# Changing a nanobody against an antibiotic biosynthesis monooxygenase

The target is an antibiotic biosynthesis monooxygenase from an Acidimicrobiaceae bacterium. The site is mostly helical, spanning target residues 16 to 32 and 68 to 75, with nearby strand and loop residues alongside.

Target sequence: MQLIYFETVRDSHDNDDLHATAVADMRVLAEETDGFVQWRDRDEGLTYWGVVIFENEEAAVRWSTHPDHARIHNLAEGGLYASIRTIAFDSVRDKSYRDGA

Starting nanobody: QVQLVESGGGLVQPGGRLRLSCAASGFDIKYYRNQWYRQSPGTERELVAAIFNYRDSTDYGDSVKGRFTISRDNAKTTVYLEMNSLKPEDTATYYCSASAIFSQYWGRGTQVTVSS

The two are predicted to dock like this:
């Protein structure tokens, strides 16, 4: 699996609407990408962060290279974010337990 | 599956009131703009009210300002339209909508009829 950590920081709440709708369309695009596994995020006001998980790097690349991904990014580059950070991780182990099994 | 389901429509007399509800499922409405539109036979669909992500700021069509109020409850994933002082001209099918930059979702509509 590949996990992508993402973080955005804004200077003010003036662009909350553009930020929220950019997140919505980015998540829709990820969920429609073959190999999508999970999206989890946290809104801490001016700091927004989360993770998106794909089955493999090929799936993550399909998402990040989609034309609509670039269009959403171009709207954000218009001064929406003070900083943007992404980190890609490859899984080494994948383990899960079910409580009460 | 994304779904919007309107309810609360019906027949009312002029001067009456109704509350429309729009239950959303399959997505987090707090990341979307939410709107109510309406359409009468033979006309184009028109915006009635919108609620935005910035402090839930609102906008209204000129013909409904002061009479209608849009609101939402993000925890219940529901959008509301309070309609007061209803007029025959408000007779229409009312549609709930949720929109992002590119994505837009529509409900099936609920009928509101204002008649003596």
């Amino acid at each position: 699996m590949q996990l992508i950590y993402f973080e955005t920081v804004r200077d003010s709440h003036d662009n909350d609407d553009l930020h929220a709708t950019a997140v919505a369309d980015m998540r829709v695009l990820a969920e429609e990408t073959d190999g999508f596994v999970q999206w989890r995020d946290r809104d801490e006001g001016l700091t927004y962060w989360g993770v998106v998980i794909f089955e493999n790097e090929e799936a993550a690349v399909r998402w990040s290279t989609h034309p609509d991904h670039a269009r959403i990014h171009n709207l954000a580059e218009g001064g929406l974010y003070a900083s943007i950070r992404t980190i890609a991780f490859d899984s080494v182990r994948d383990k899960s337990y079910r409580d009460g099994a | 599956q994304v779904q919007l389901v309107e309810s609360g429509g019906g027949l009312v007399q002029p001067g009456g009131r109704l509350r429309l509800s729009c239950a959303a499922s399959g997505f987090d409405i707090k990341y979307y703009r939410n709107q109510w539109y309406r359409q009468s036979p033979g006309t184009e669909r028109e915006l009635v009210a919108a609620i935005f992500n910035y402090r839930d700021s609102t906008d209204y069509g000129d013909s409904v300002k002061g009479r209608f109020t849009i609101s939402r409850d993000n925890a219940k994933t529901t959008v509301y339209l309070e309609m007061n002082s209803l007029k025959p001209e408000d007779t229409a099918t009312y549609y709930c909508s949720a929109s992002a930059i590119f994505s837009q979702y529509w409900g099936r509509g609920t009928q509101v009829t204002v008649s003596s």

Every verdict on binding comes from scoring the interface of a predicted structure, so neither structures nor outcomes are measured. Residues are numbered sequentially along each chain, without an antibody numbering scheme. Each design changes the baseline, the best nanobody so far.

## F102R

In CDR3, Phe102 lies against target Asp25, Arg71 and Ile72, and its backbone hydrogen-bonds to Asp25. With arginine here, predicted affinity decreases. The model cannot place this design reliably, leaving the cause open.

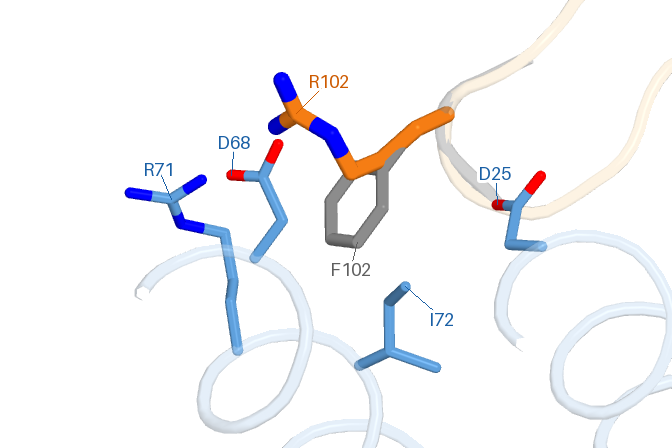
F102R near target Asp25, Asp68, Arg71 and Ile72, with the old side chain gray, the new one orange and target residues blue. Throughout, dashed lines are the polar contacts of just the one model drawn; the text follows the consensus of the predictions, so the two can differ.

## F52P/S103Y

Phe52 in CDR2 grazes target Asp17, while Ser103 in CDR3 hydrogen-bonds to target Asp25 through both backbone and side chain. The pair produces a large predicted loss, with no dependable binding geometry. Proline might distort CDR2, or tyrosine might be too long to preserve serine's bond.

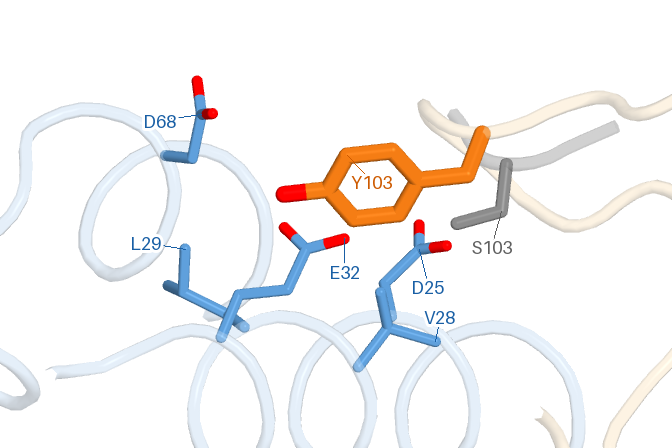
S103Y near target Asp25, Val28, Leu29 and Glu32.

## A100Y

Ala100 in CDR3 rests against target Thr21. The tyrosine design is a much poorer predicted binder, and its placement is uncertain. A space that suits a methyl group probably cannot hold a ring.

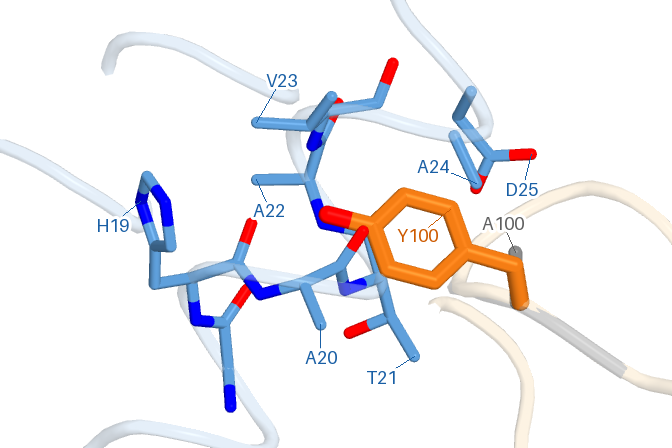
A100Y laid onto the earlier design's pose, beside target residues Leu18 to Asp25.

## R33S

Arg33 in CDR1 contacts target Thr21 and forms a salt bridge with target Asp17. Serine is predicted to impair binding severely. No trustworthy complex emerges, plausibly because serine has neither the reach nor the charge to pair with the aspartate.

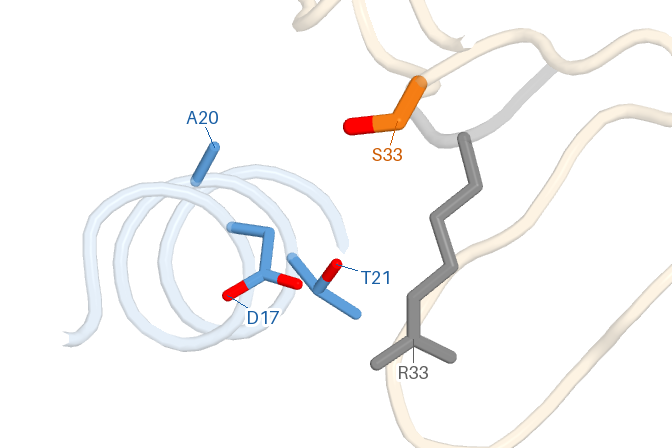
R33S near target Asp17, Ala20 and Thr21.

## N53A

Asn53 in CDR2 hydrogen-bonds to target Asp17 and touches both it and Ala20. With alanine, predicted affinity increases, and this design becomes the baseline.

Ala53 still touches Asp17, now bonding to it through the backbone. Binder Tyr54 leaves target His13 and hydrogen-bonds to target Asp43, which also gains a salt bridge from binder Lys30. The smaller residue may let the loops settle closer to that carboxylate.

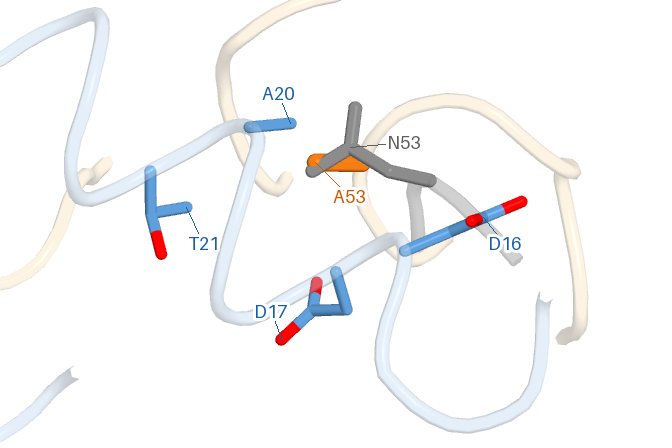
N53A near target Asp16, Asp17, Ala20 and Thr21.

## K30R/A53M

Lys30 in CDR1 pairs with target Asp43, and Ala53 sits against target Asp17. Changing both is far inferior by the score and leaves the docking unresolved. Arginine keeps the charge, so crowding by methionine is a reasonable suspect, though neither change is tested alone.

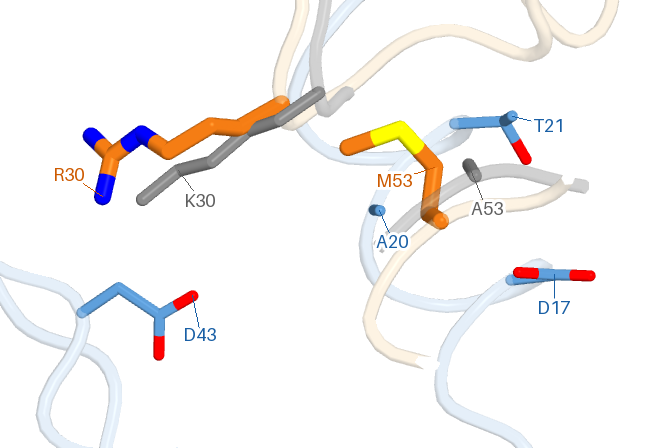
K30R/A53M near target Asp17, Ala20, Thr21 and Asp43.

## A53V/Y54N

Beside Ala53 and its contact with target Asp17, Tyr54 touches target Asp16 and hydrogen-bonds to Asp43. This design is a poorer predicted binder.

Val53 adds contacts with target Asp16 and Ala20, and Asn54 bonds to the target backbone at Asp14, Asp16 and Asp17. However, binder positions 30 and 54 both let go of Asp43, which may outweigh the new bonds.

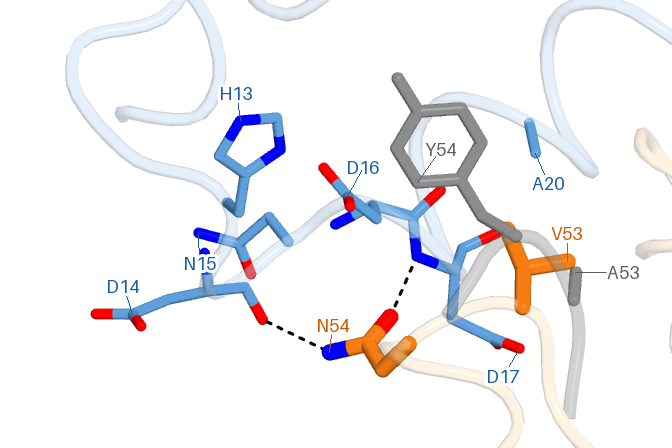
A53V/Y54N near target Asp14, Asp16, Asp17 and Ala20, with the old binder laid onto the new pose.

## Y31W

Tyr31 in CDR1 covers target Ala20, Val23 and Ala24. Tryptophan is predicted to improve binding and joins the baseline.

Trp31 keeps Ala20 and Val23, gives up Ala24, and reaches target Asp43 and Tyr48. Binder Tyr54 also comes to rest on Ala20. The broader ring likely covers this largely nonpolar patch more fully.

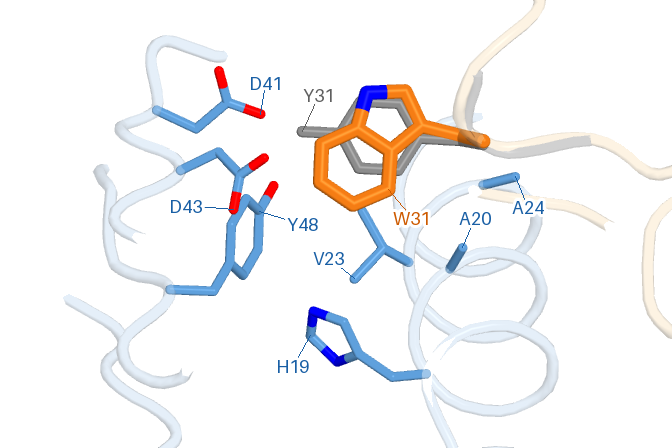
Y31W near target Ala20, Val23, Ala24, Asp43 and Tyr48.

## R33K/Y54R

Arg33 engages target Asp17 and Thr21, while Tyr54 meets target Asp16, Ala20 and Asp43. With both replaced, predicted affinity decreases sharply.

Lys33 loses the salt bridge and only brushes Thr21. Arg54 forms salt bridges with Asp16 and Asp43 but approaches the like charge of target Arg10. Either the lost pairing or the repulsion could be responsible.

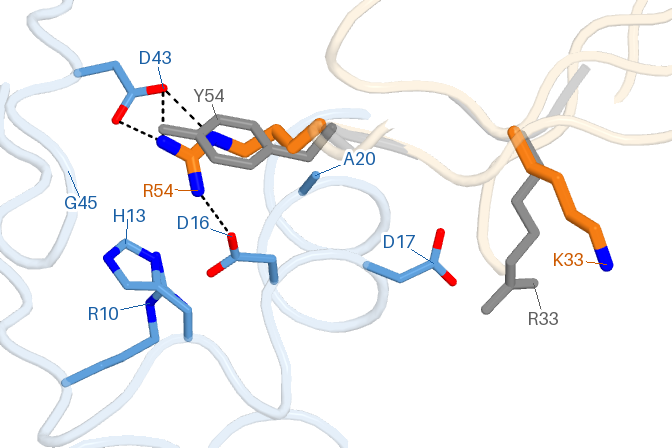
R33K/Y54R near target Arg10, Asp16, Asp17 and Asp43.

## I101H

Ile101 in CDR3 nestles among target Thr21, Ala22 and Leu75, with a backbone bond to Asp25. Histidine brings a large predicted loss.

His101 keeps Leu75 and the backbone bond, touches target Leu18 and hydrogen-bonds to Thr21. It leaves Ala22, and binder Tyr54 slips off target Ala20. A flat, polar ring seems a poor fit for this mostly hydrophobic spot.

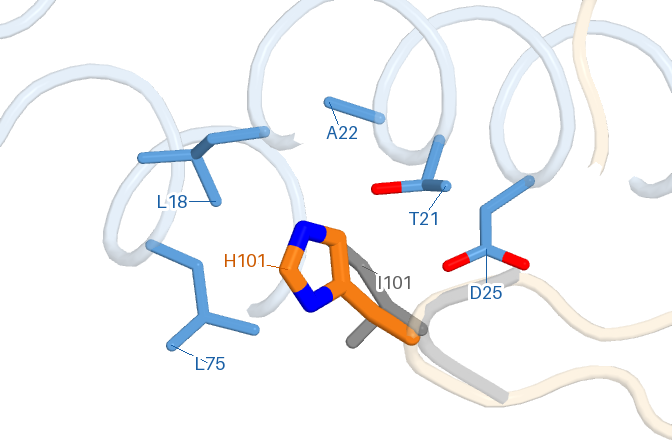
I101H near target Leu18, Thr21, Ala22 and Leu75.

## I101L/F102Y

Ile101 contacts target Thr21, Ala22 and Leu75, and Phe102 contacts target Asp25, Arg71 and Ile72. These two conservative changes are inferior by the score. Both new residues keep the same partners, so the contacts do not explain the result.

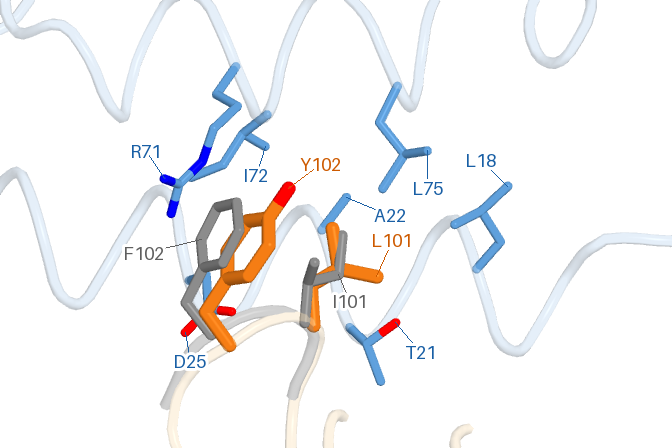
I101L/F102Y near target Thr21, Ala22, Asp25, Arg71, Ile72 and Leu75.

## W31N

Trp31 spans target Ala20, Val23, Asp43 and Tyr48. Asparagine makes a much poorer predicted binder, with no reliable orientation on the target. A short polar amide presumably leaves most of the patch uncovered.

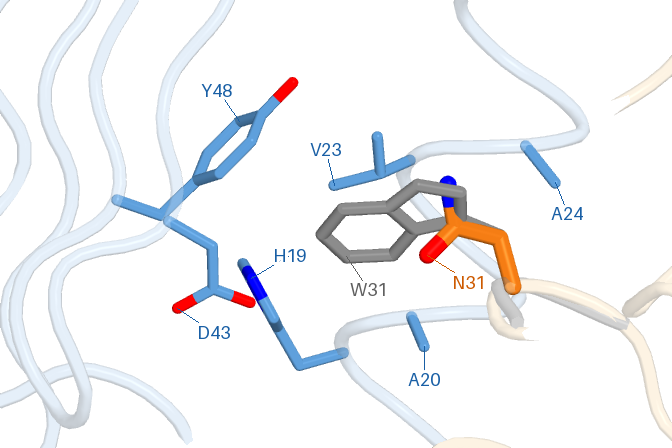
W31N near target Ala20, Val23, Asp43 and Tyr48.

## W31S

Serine now replaces the same tryptophan over target Ala20, Val23, Asp43 and Tyr48. Predicted affinity decreases steeply, and the arrangement of the complex is again uncertain. Together, the variants here suggest a need for a large aromatic surface.

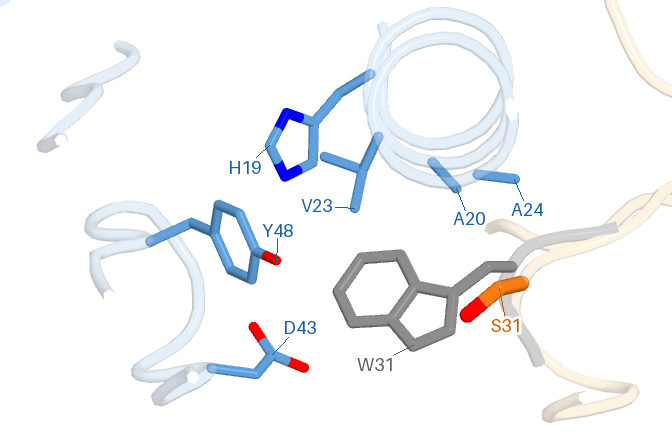
W31S laid onto the earlier design's pose, near target Ala20, Val23, Asp43 and Tyr48.

## I101G

Glycine removes the Ile101 side chain from among target Thr21, Ala22 and Leu75. It is predicted to impair binding greatly, and the model finds no convincing placement. Lost hydrophobic contact and a more flexible CDR3 could both contribute.

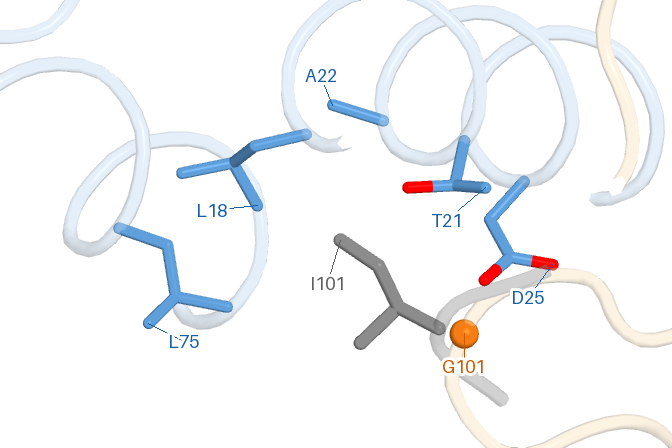
I101G laid onto the earlier design's pose, near target Thr21, Ala22, Asp25 and Leu75.

## F102Y

This time Phe102, against target Asp25, Arg71 and Ile72, gains a hydroxyl with no accompanying change. The result is a predicted loss.

Tyr102 keeps those partners and adds target Leu75, while binder Ile101 adds target Leu18. The extra contacts do not explain the loss, although partly burying an unpaired hydroxyl might. This change could also account for the I101L/F102Y outcome, leaving leucine's effect unknown.

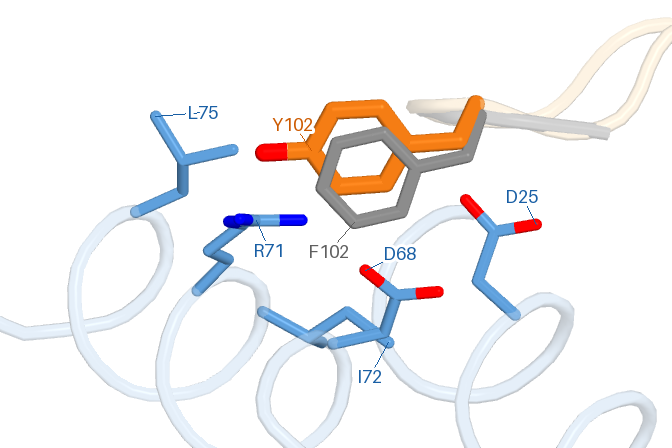
F102Y near target Asp25, Arg71, Ile72 and Leu75.

## F52S/F102R

Phe52 now lies against target Asp17, and Phe102 against target Asp25, Arg71 and Ile72. This design is a better predicted binder, and both changes enter the baseline.

Ser52 still touches Asp17. Arg102 keeps the backbone bond to Asp25 and forms salt bridges with target Glu32 and Asp68, which may offset its closeness to the positive Arg71. F102R alone was a predicted loss in the starting nanobody, so any benefit may depend on Ser52 or on the Ala53 and Trp31 acquired since.

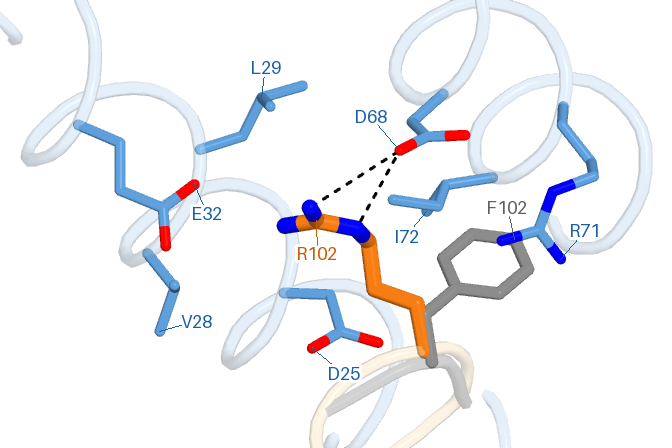
F102R near target Asp25, Glu32, Asp68 and Arg71.

## A53G

Ala53 touches target Asp17 and bonds to it through the backbone. Removing its methyl group is far inferior by the score.

Gly53 keeps the bond but loses the packing. Binder Trp31 gains contacts with target Thr21 and Ala24, and binder Tyr54 bonds to the backbone of target Gly45, evidently without compensating. Alanine may be small enough to fit while restraining the loop as glycine cannot.

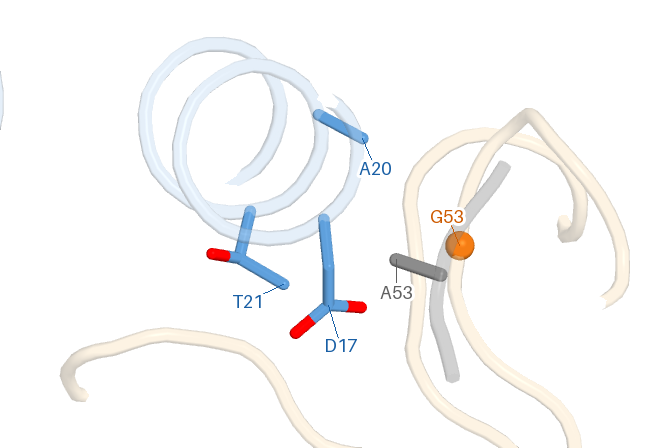
A53G near target Asp17, Ala20 and Thr21.

## Y32W/S103T

Tyr32 in CDR1 rests on target Ala24, and Ser103 hydrogen-bonds to target Asp25. The pair yields a predicted gain and is carried forward.

Trp32 extends from Ala24 to target Val28, while Thr103 preserves both bonds to Asp25. Binder Arg102 also no longer sits close to target Arg71's charge. Added nonpolar contact and reduced repulsion may both help, but neither change is isolated.

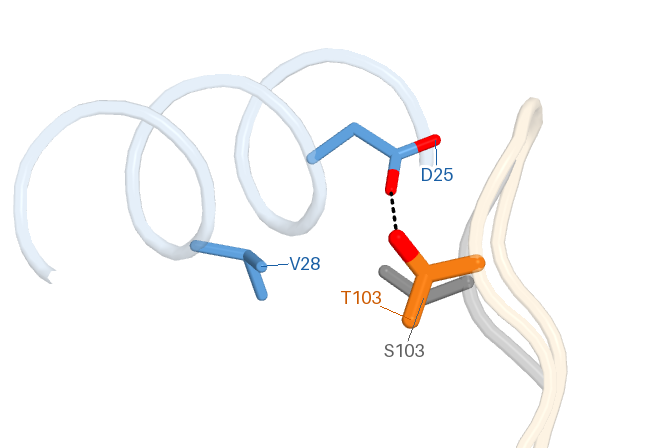
S103T near target Asp25 and Val28.

## The resulting nanobody

The best design overall is this last one, carrying Y31W/Y32W/F52S/N53A/F102R/S103T. It is a far better predicted binder than the start, and its interface is modelled with confidence.

Final nanobody: QVQLVESGGGLVQPGGRLRLSCAASGFDIKWWRNQWYRQSPGTERELVAAISAYRDSTDYGDSVKGRFTISRDNAKTTVYLEMNSLKPEDTATYYCSASAIRTQYWGRGTQVTVSS

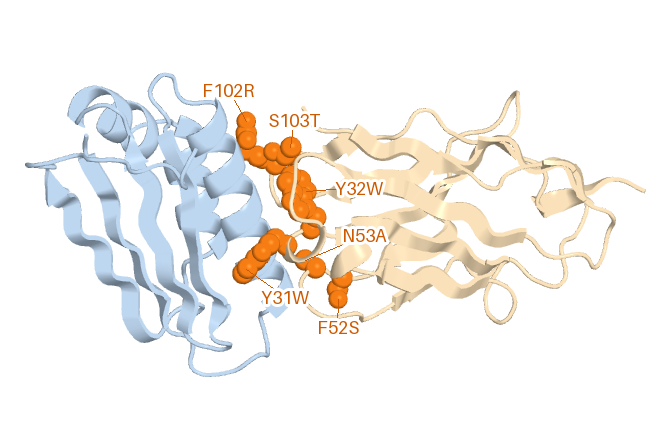
The final complex, with the target pale blue, the binder pale orange and side chains that differ from the start as orange spheres.

## What the target wants from a binder

The predictions favor large aromatics along the target's helix: binder Trp31 over Ala20 and Val23 and out to Tyr48, and, less certainly, Trp32 over Ala24 and Val28. They favor alanine at binder positions 53 and 100, and isoleucine at 101 against target Thr21 and Ala22.

Around this core, they favor partners for the target's carboxylates. Binder Arg33 pairs with Asp17, Lys30 and Tyr54 with Asp43, and the unchanged Arg55 with Asp16. The binder backbone from 101 to 103 holds Asp25, aided by a small hydroxyl side chain at 103. Arg102 reaches Glu32 and Asp68, but is favored only in the later background that includes Ser52.

In the binder, the predictions argue against small polar residues at 31, serine at 33, glycine at 53 or 101, a bulky ring at 100, histidine at 101 and tyrosine at 102. They also caution against trading the Asp17 salt bridge or the Asp43 contacts for new bonds elsewhere.